# Shaping a nanobody against a bacterial BolA-like protein

The target is a small BolA-like protein from bacteria, and the binder is a nanobody, a single antibody domain with three variable loops called CDRs.

Target sequence: MSAEAIAKQIHDSVLDKIPDAKVEVEIGSPGHYSIAVTSTVFEGKSLVAKQRLVYSAISHLMGGDDAPLHAVDRLLTNVPE

Starting nanobody: QVQLVESGGGSVQAGGSLRLSCAASGSTSRIHVYGWFRQAPGKEREGVAALTVEYLIKYYADSVKGRFTVSLDNAKNTVYLQMNSLKPEDTALYYCAAKVSSPSISLRPEDYDYWGQGTQVTVSA

Computed backbone of the complex, before any changes:
């Protein structure tokens, strides 16, 4: 699976969990991605709660030695302007 | 037809920041990928950053990772390049480009169909 295909899966997985999100995915080194998610769902949540929500959306892409999403180098959880 | 117009270039000291803009007009719904390229005197044009319109997937040249950020305001058909921690080596004519042929992300100039005229960025030591 190509890095672009994995980035698309990350994008779609986050949107499935957070349907109003704007999702941006940066391709890094092999298996490494950075993710920025913007949604009103983050209003009033702690940093930990916001990150847990995003990780819950993409956890099926992680785990095991051959998982396509190896690392999230940076995760941003933004409220819309 | 697609037209691209860059702006925001200028002169800055090393360590400074600049924000480039690229306004797209015409048949903009055909655009799948935006790219930023640069060409220094005597060098070949090189890819700097790219962003896909549908999925907002971003890819950067190694030389600019962590310093440059590409973004898109799709409502305004305007792509941006935020350039931080600028170095003299970043001095170049910067071009915006649009790919209409496919949504595959690329930093290769030959994959892009439409080009702006460029905006000069000069970084002094």

Residues are numbered sequentially along each chain, not by an antibody scheme. The site on the target combines a helix face (Glu4, Ala7, Lys8, His11 and Asp12) with the neighbouring strand, from Lys22 to Ser29. All structures and binding effects here are computed, not measured.

The nanobody lays CDR2 along that strand, pairing backbone with the target's Val25 and Ile27, while the backbone of its Ile105, in CDR3, hydrogen bonds to Glu4. Each design is compared with the template, meaning the best design so far. Substitutions are always in the nanobody, and the residues they contact belong to the target.

## CDR2 along the target's strand

What happens with Thr52Tyr + Leu56Ile + Ser104Lys? Leu56 rests against Lys22 and Glu24 and makes a backbone hydrogen bond with Val25, while Thr52 and Ser104 only graze Glu4. The result is a large predicted loss, with no reliable placement of the nanobody. A bulky ring at 52 or a side chain that branches close to the backbone at 56 could disturb the pairing, but the effects cannot be separated.

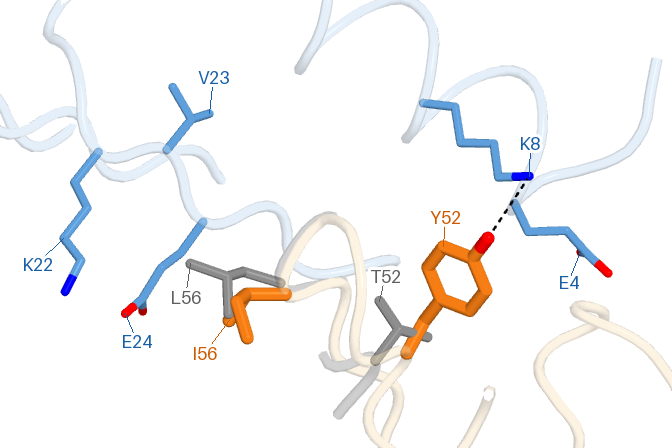
Leu56Ile and Thr52Tyr near the target's Glu4, Lys8, Lys22, Val23 and Glu24, with old side chains in gray, new ones in orange and target residues in blue. These views use one predicted model apiece and draw its polar contacts as dashes; the discussion ignores those that don't recur across predictions.

How does Leu56Asn + Tyr59Leu fare? Leu56 covers Lys22 and Glu24, and Tyr59 lies against Ile27. This pair brings a large predicted loss, and the nanobody settles in a different position. Asn56 keeps the Val25 backbone bond and the Glu24 contact but loses Lys22, while Leu59 still meets Ile27. Both side chains offer less nonpolar surface than before, which may weaken the fit.

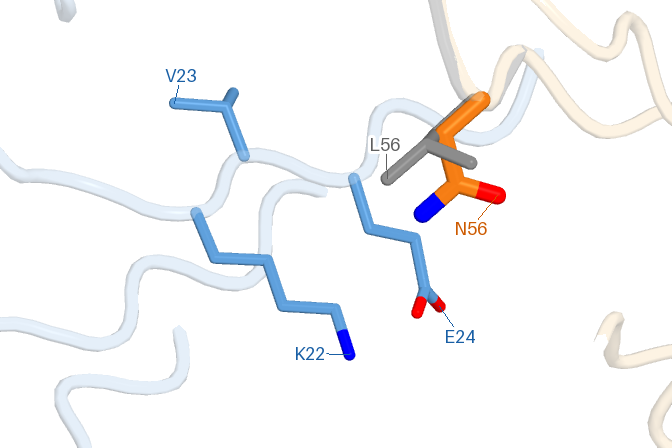
Leu56Asn beside the target's Lys22, Val23 and Glu24.

What about Ile57Tyr + Ser104His? Ile57 sits between helix and strand, touching Ala7, Lys8 and Ile27, and Ser104 brushes Glu4. The predicted loss is large, and no dependable complex emerges. Tyrosine may be too big for the space isoleucine fills, although the histidine could also contribute.

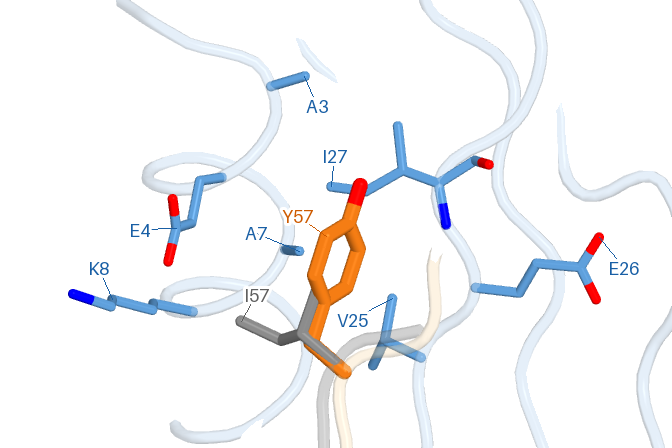
Ile57Tyr, laid onto the earlier design's pose, among the target's Glu4, Ala7, Lys8, Val25 and Ile27.

What does Tyr59Trp do on its own? The tyrosine's partner is the nonpolar Ile27. This one substitution causes a large predicted loss and leaves the binding position uncertain. Tryptophan is aromatic too, so a ring is evidently not enough, and the shape of tyrosine or its hydroxyl may matter.

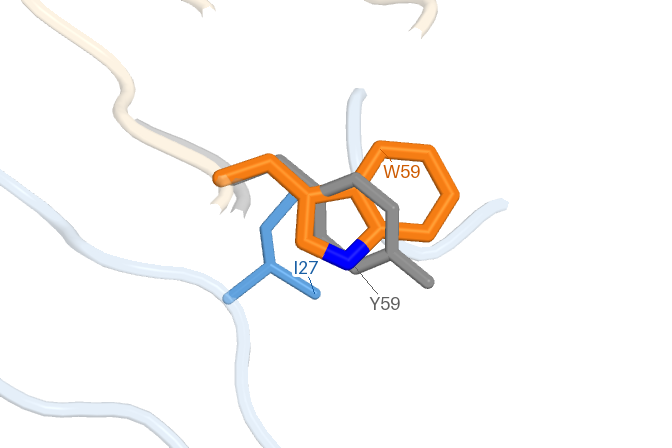
Tyr59Trp next to the target's Ile27.

## The helix face and the acidic side of the strand

Where does His32Lys + Tyr55Arg + Lys58Leu lead? His32, in CDR1, has no lasting contact with the target. Tyr55 lies across Lys8, His11 and Asp12, and Lys58 runs alongside Glu24 and Glu26, forming a salt bridge with Glu24. Together the substitutions give a large predicted loss, without a trustworthy docked structure. Leucine cannot form that salt bridge and arginine would bring positive charge toward Lys8, so there is more than one plausible cause.

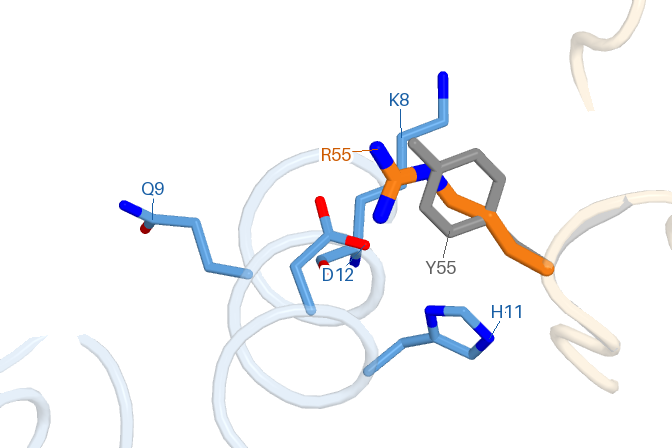
Tyr55Arg, laid onto the earlier design's pose, with the target's Lys8, Gln9, His11 and Asp12.

How does Tyr55Leu compare with the template? It replaces only the ring that spans Lys8, His11 and Asp12. A large predicted loss follows, and the nanobody can no longer be placed with confidence. Tyrosine offers a broad, flat face to the lysine's carbon chain and the histidine's ring, along with a polar tip. Leucine probably cannot cover this partly charged surface in the same way.

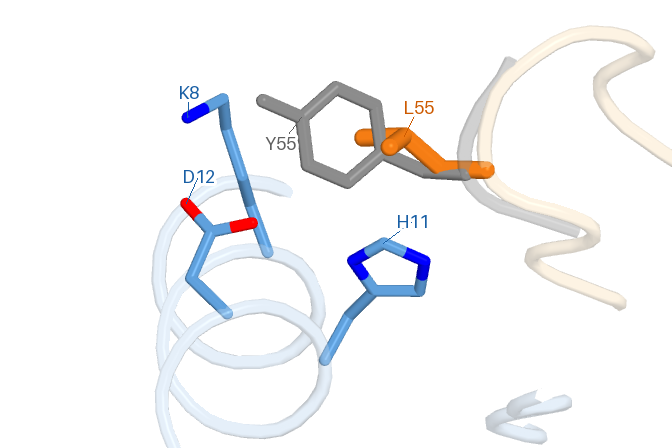
Tyr55Leu facing the target's Lys8, His11 and Asp12.

What comes of Tyr55Val + Ile57Val + Pro103Val? Tyr55 covers the helix, Ile57 reaches Ala7, Lys8 and Ile27, and Pro103 skims Glu4. The design shows a large predicted loss and has no well-defined binding mode. Valine shortens both CDR2 side chains and may leave gaps against the helix, though no single substitution can be blamed.

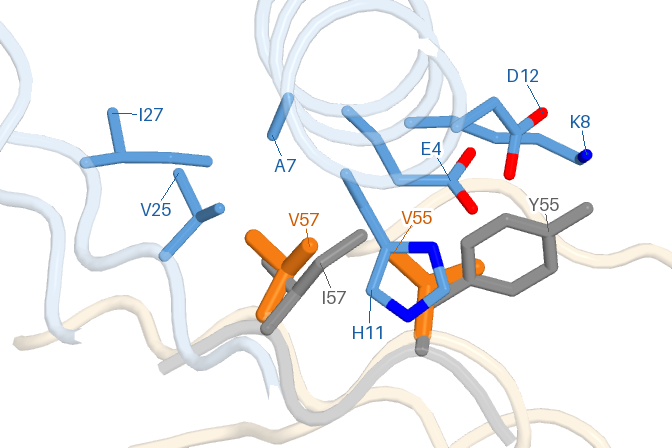
Ile57Val and Tyr55Val with the target's Glu4, Ala7, Lys8, His11, Asp12, Val25 and Ile27.

What is the effect of Lys58Tyr? Besides its salt bridge to Glu24 and its contact with Glu26, Lys58 supplies backbone hydrogen bonds to Val25 and Ile27. Predicted binding is essentially unchanged, and the template keeps its lysine. Tyr58 preserves the backbone bonds, lies against both glutamates and hydrogen bonds to Glu24. A positive charge therefore seems dispensable here when another long side chain can offer a polar contact.

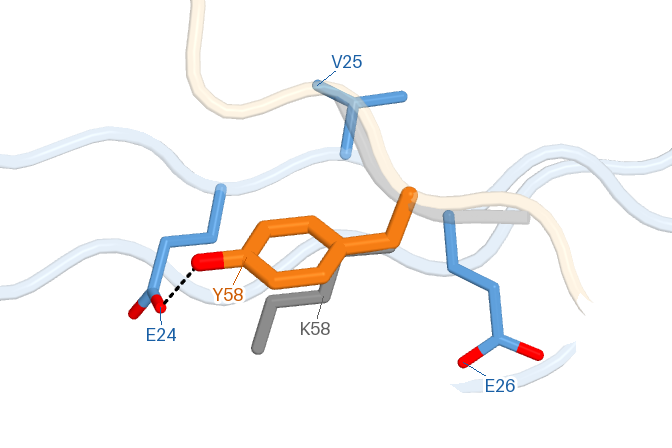
Lys58Tyr over the target's Glu24, Val25 and Glu26.

## CDR1, CDR3 and the loop they flank

What happens with Val33Leu + Arg108Lys? Neither Val33 in CDR1 nor Arg108 in CDR3 holds a steady contact with the target. The pair gives a predicted gain and becomes the new template. Leu33 and Lys108 also stay off the target, so contacts do not explain the result. An effect on how the loops sit is possible, from either substitution or both.

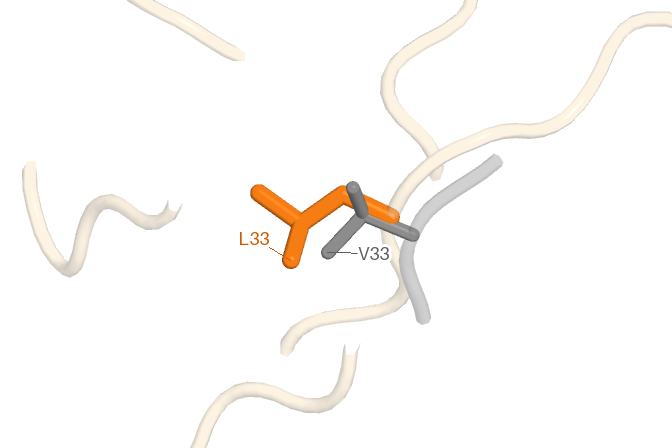
Val33Leu, with no target residue close enough to be drawn.

How does this template respond to Ile57Phe + Ser104Gln? Ile57 is tucked against Ala7, Lys8 and Ile27, with Ser104 at the fringe of Glu4. The outcome is a large predicted loss, with no convincing arrangement of the two proteins. Phenylalanine lacks tyrosine's hydroxyl, so ring bulk could be the problem they share at 57. Both designs also change Ser104, however, which leaves that reading tentative.

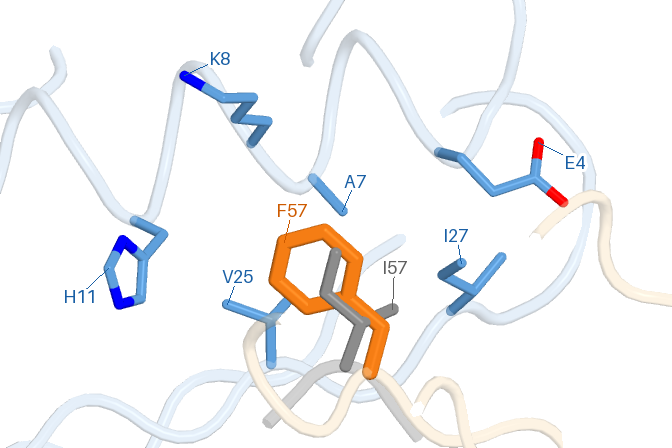
Ile57Phe among the target's Glu4, Ala7, Lys8, His11, Val25 and Ile27.

What does Tyr34Phe change? It removes the hydroxyl from a CDR1 residue that has no regular partner on the target. There is a predicted loss, though a smaller one than the CDR2 losses so far, and Tyr34 stays. Phe34 makes no steady target contact either. The hydroxyl may serve some purpose within the nanobody, but the interface offers no explanation.

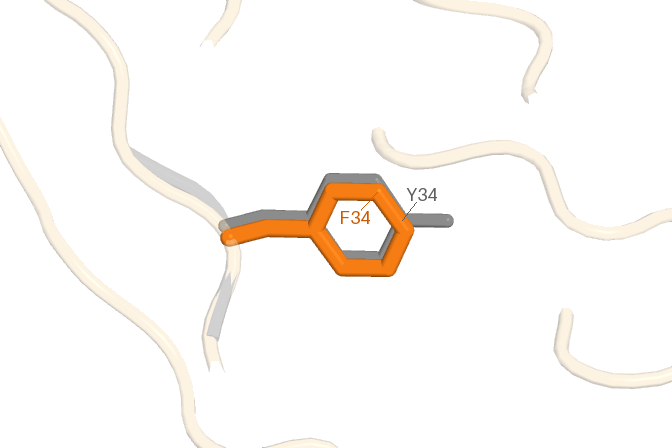
Tyr34Phe, with no target residue near enough to show.

And Lys99Asp? This reverses a charge in CDR3, at a residue that does not engage the target. It produces a predicted gain, and Asp99 joins Leu33 and Lys108 in the template. The aspartate forms no lasting contact with the target. Here the benefit belongs to a single substitution, perhaps acting through loop shape or charge balance within the nanobody.

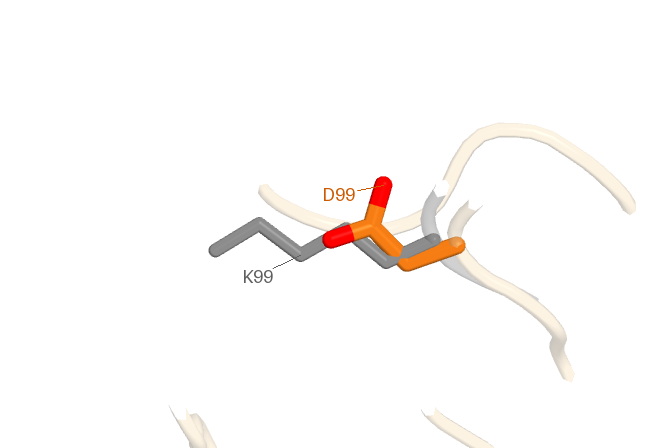
Lys99Asp, with no target residue within drawing range.

What does His32Lys do alone? His32 still sits apart from the target. The prediction stays about level, and the substitution is not carried forward. Lys32 finds no steady partner either, which suggests that the earlier loss with His32Lys + Tyr55Arg + Lys58Leu came mainly from the CDR2 changes.

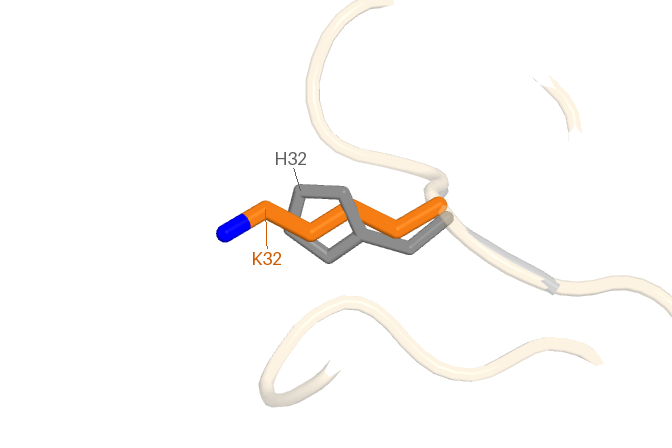
His32Lys, with no target residue close enough to appear.

How about Tyr55Phe + Tyr59Arg + Ile105Phe? In this template Tyr55 touches Lys8 and His11, Tyr59 meets Ile27, and Ile105 leans on Glu4 while bonding to it through the backbone. The combination yields a large predicted loss, and the complex is too uncertain to read contacts from. Three interface residues change at once, so this does not show whether Tyr55 needs its hydroxyl. Arginine beside nonpolar Ile27, or added bulk at 105, could be just as costly.

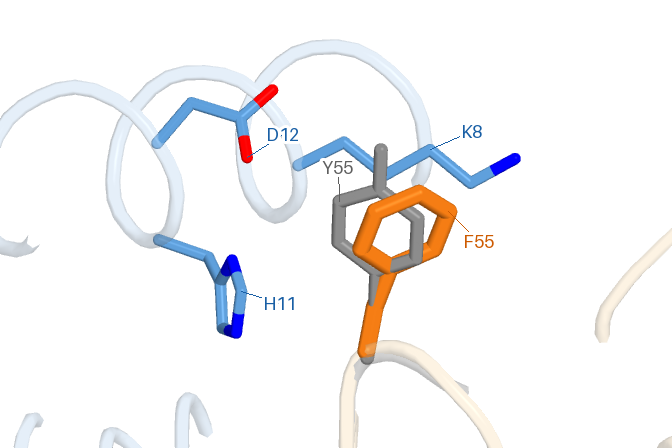
Tyr55Phe, laid onto the earlier design's pose, by the target's Lys8, His11 and Asp12.

What follows from Arg30Ser? Arg30 is a long, charged CDR1 residue without a consistent target contact. There is no appreciable predicted gain or loss, and the template keeps Arg30. Serine also stays clear of the target, so neither length nor charge appears to count for much here.

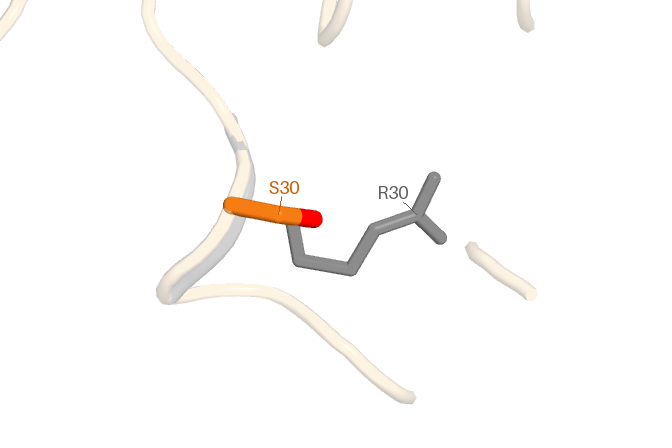
Arg30Ser, with no target residue near enough to be drawn.

What does His32Lys + Ser101Arg + Pro103Ser bring? His32 and Ser101 have no stable contacts with the target, and Pro103 only brushes Glu4. The answer is a predicted gain, and all three substitutions enter the template. Lys32 and Arg101 remain off the target and Ser103 still just grazes Glu4, so no new contact accounts for it. Since His32Lys alone made little difference, the CDR3 changes or the combination may be responsible, perhaps by letting the loop adjust once its proline is gone.

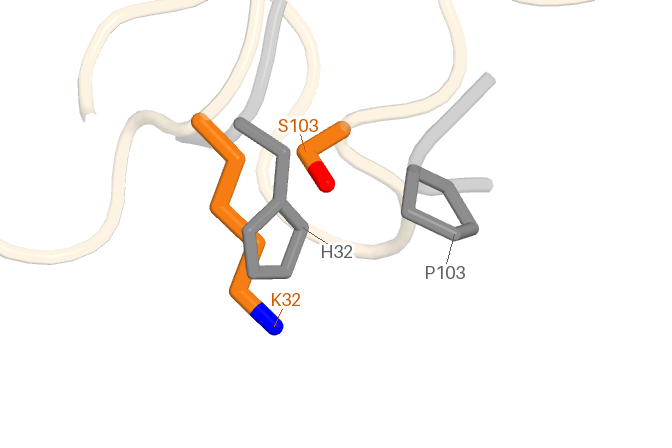
Pro103Ser and His32Lys, with no target residue close enough to show.

## Around Lys8, His11 and Asp12

How does Tyr55Glu fare? The tyrosine spans Lys8, His11 and Asp12, a patch that carries both signs of charge. The substitution gives a large predicted loss. Glu55 still touches Lys8 and His11, but it loses Asp12 and shows no salt bridge with the lysine. Asp12 may repel it, but neutral leucine also fares poorly, so the missing tyrosine ring is the likelier common cause.

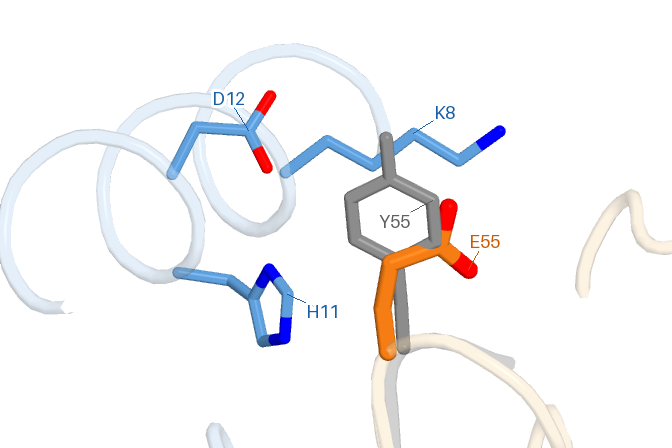
Tyr55Glu against the target's Lys8, His11 and Asp12.

What about the opposite charge, in Tyr55Arg + Ser104Asp? Tyr55 covers the same patch, and Ser104 makes only glancing contact with Glu4. This design also suffers a large predicted loss. Arg55 touches Lys8 and His11 and forms a salt bridge with Asp12, but its positive charge lies close to that of Lys8. Asp104 likewise puts negative charge near Glu4. Either repulsion, together with the loss of the ring, may outweigh the new salt bridge.

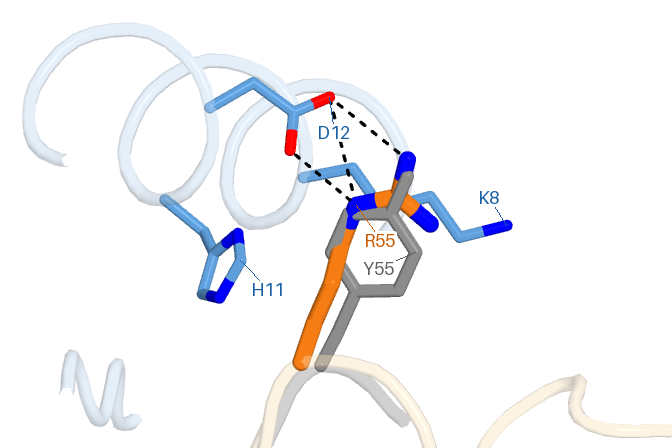
Tyr55Arg beside the target's Lys8, His11 and Asp12.

## The whole interface

The best design overall is the template carrying His32Lys + Val33Leu + Lys99Asp + Ser101Arg + Pro103Ser + Arg108Lys. It shows a large predicted gain over the start, and its interface is modelled with confidence. Its main contacts are the same as those of the starting nanobody.

Final nanobody: QVQLVESGGGSVQAGGSLRLSCAASGSTSRIKLYGWFRQAPGKEREGVAALTVEYLIKYYADSVKGRFTVSLDNAKNTVYLQMNSLKPEDTALYYCAADVRSSSISLKPEDYDYWGQGTQVTVSA

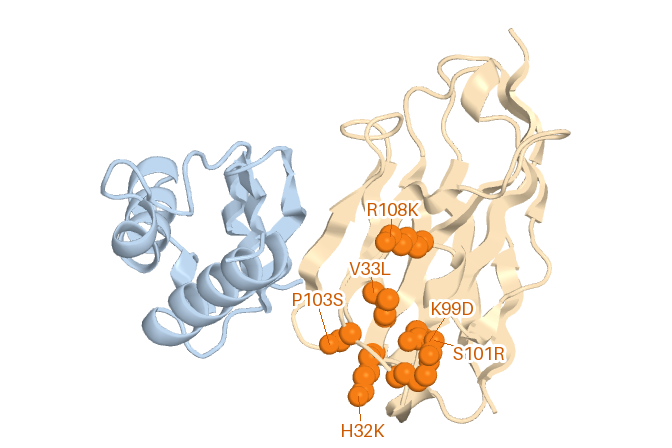
The final complex, with the target in pale blue, the nanobody in pale orange and the side chains that differ from the start as orange spheres.

So what does this target want from a binder? The predictions favor a stretch that pairs backbone with the target's Val25 and Ile27, as the nanobody's Leu56 and Lys58 do, and that also reaches onto the helix. They favor tyrosine at binder position 55 to cover Lys8, His11 and Asp12, and at 59 to meet Ile27. Position 58 suits a long side chain that can bond to Glu24, with lysine and tyrosine about equal. Leu56 beside Lys22 and Glu24, Ile57 between Ala7 and Ile27, and Ile105 at Glu4 look worth keeping, although each is only ever changed alongside other residues. The framework's Tyr60 rests against Glu26 and is untested.

The predictions disfavor aliphatic or charged replacements for Tyr55, tryptophan at 59 and removing the hydroxyl of Tyr34. More tentatively, they argue against rings at 57 and against like charges near the target's Lys8 or Glu4. The predicted gains all come from CDR1 and CDR3 positions with little or no target contact, so the favored approach is to preserve the CDR2 contacts and vary the loops around them.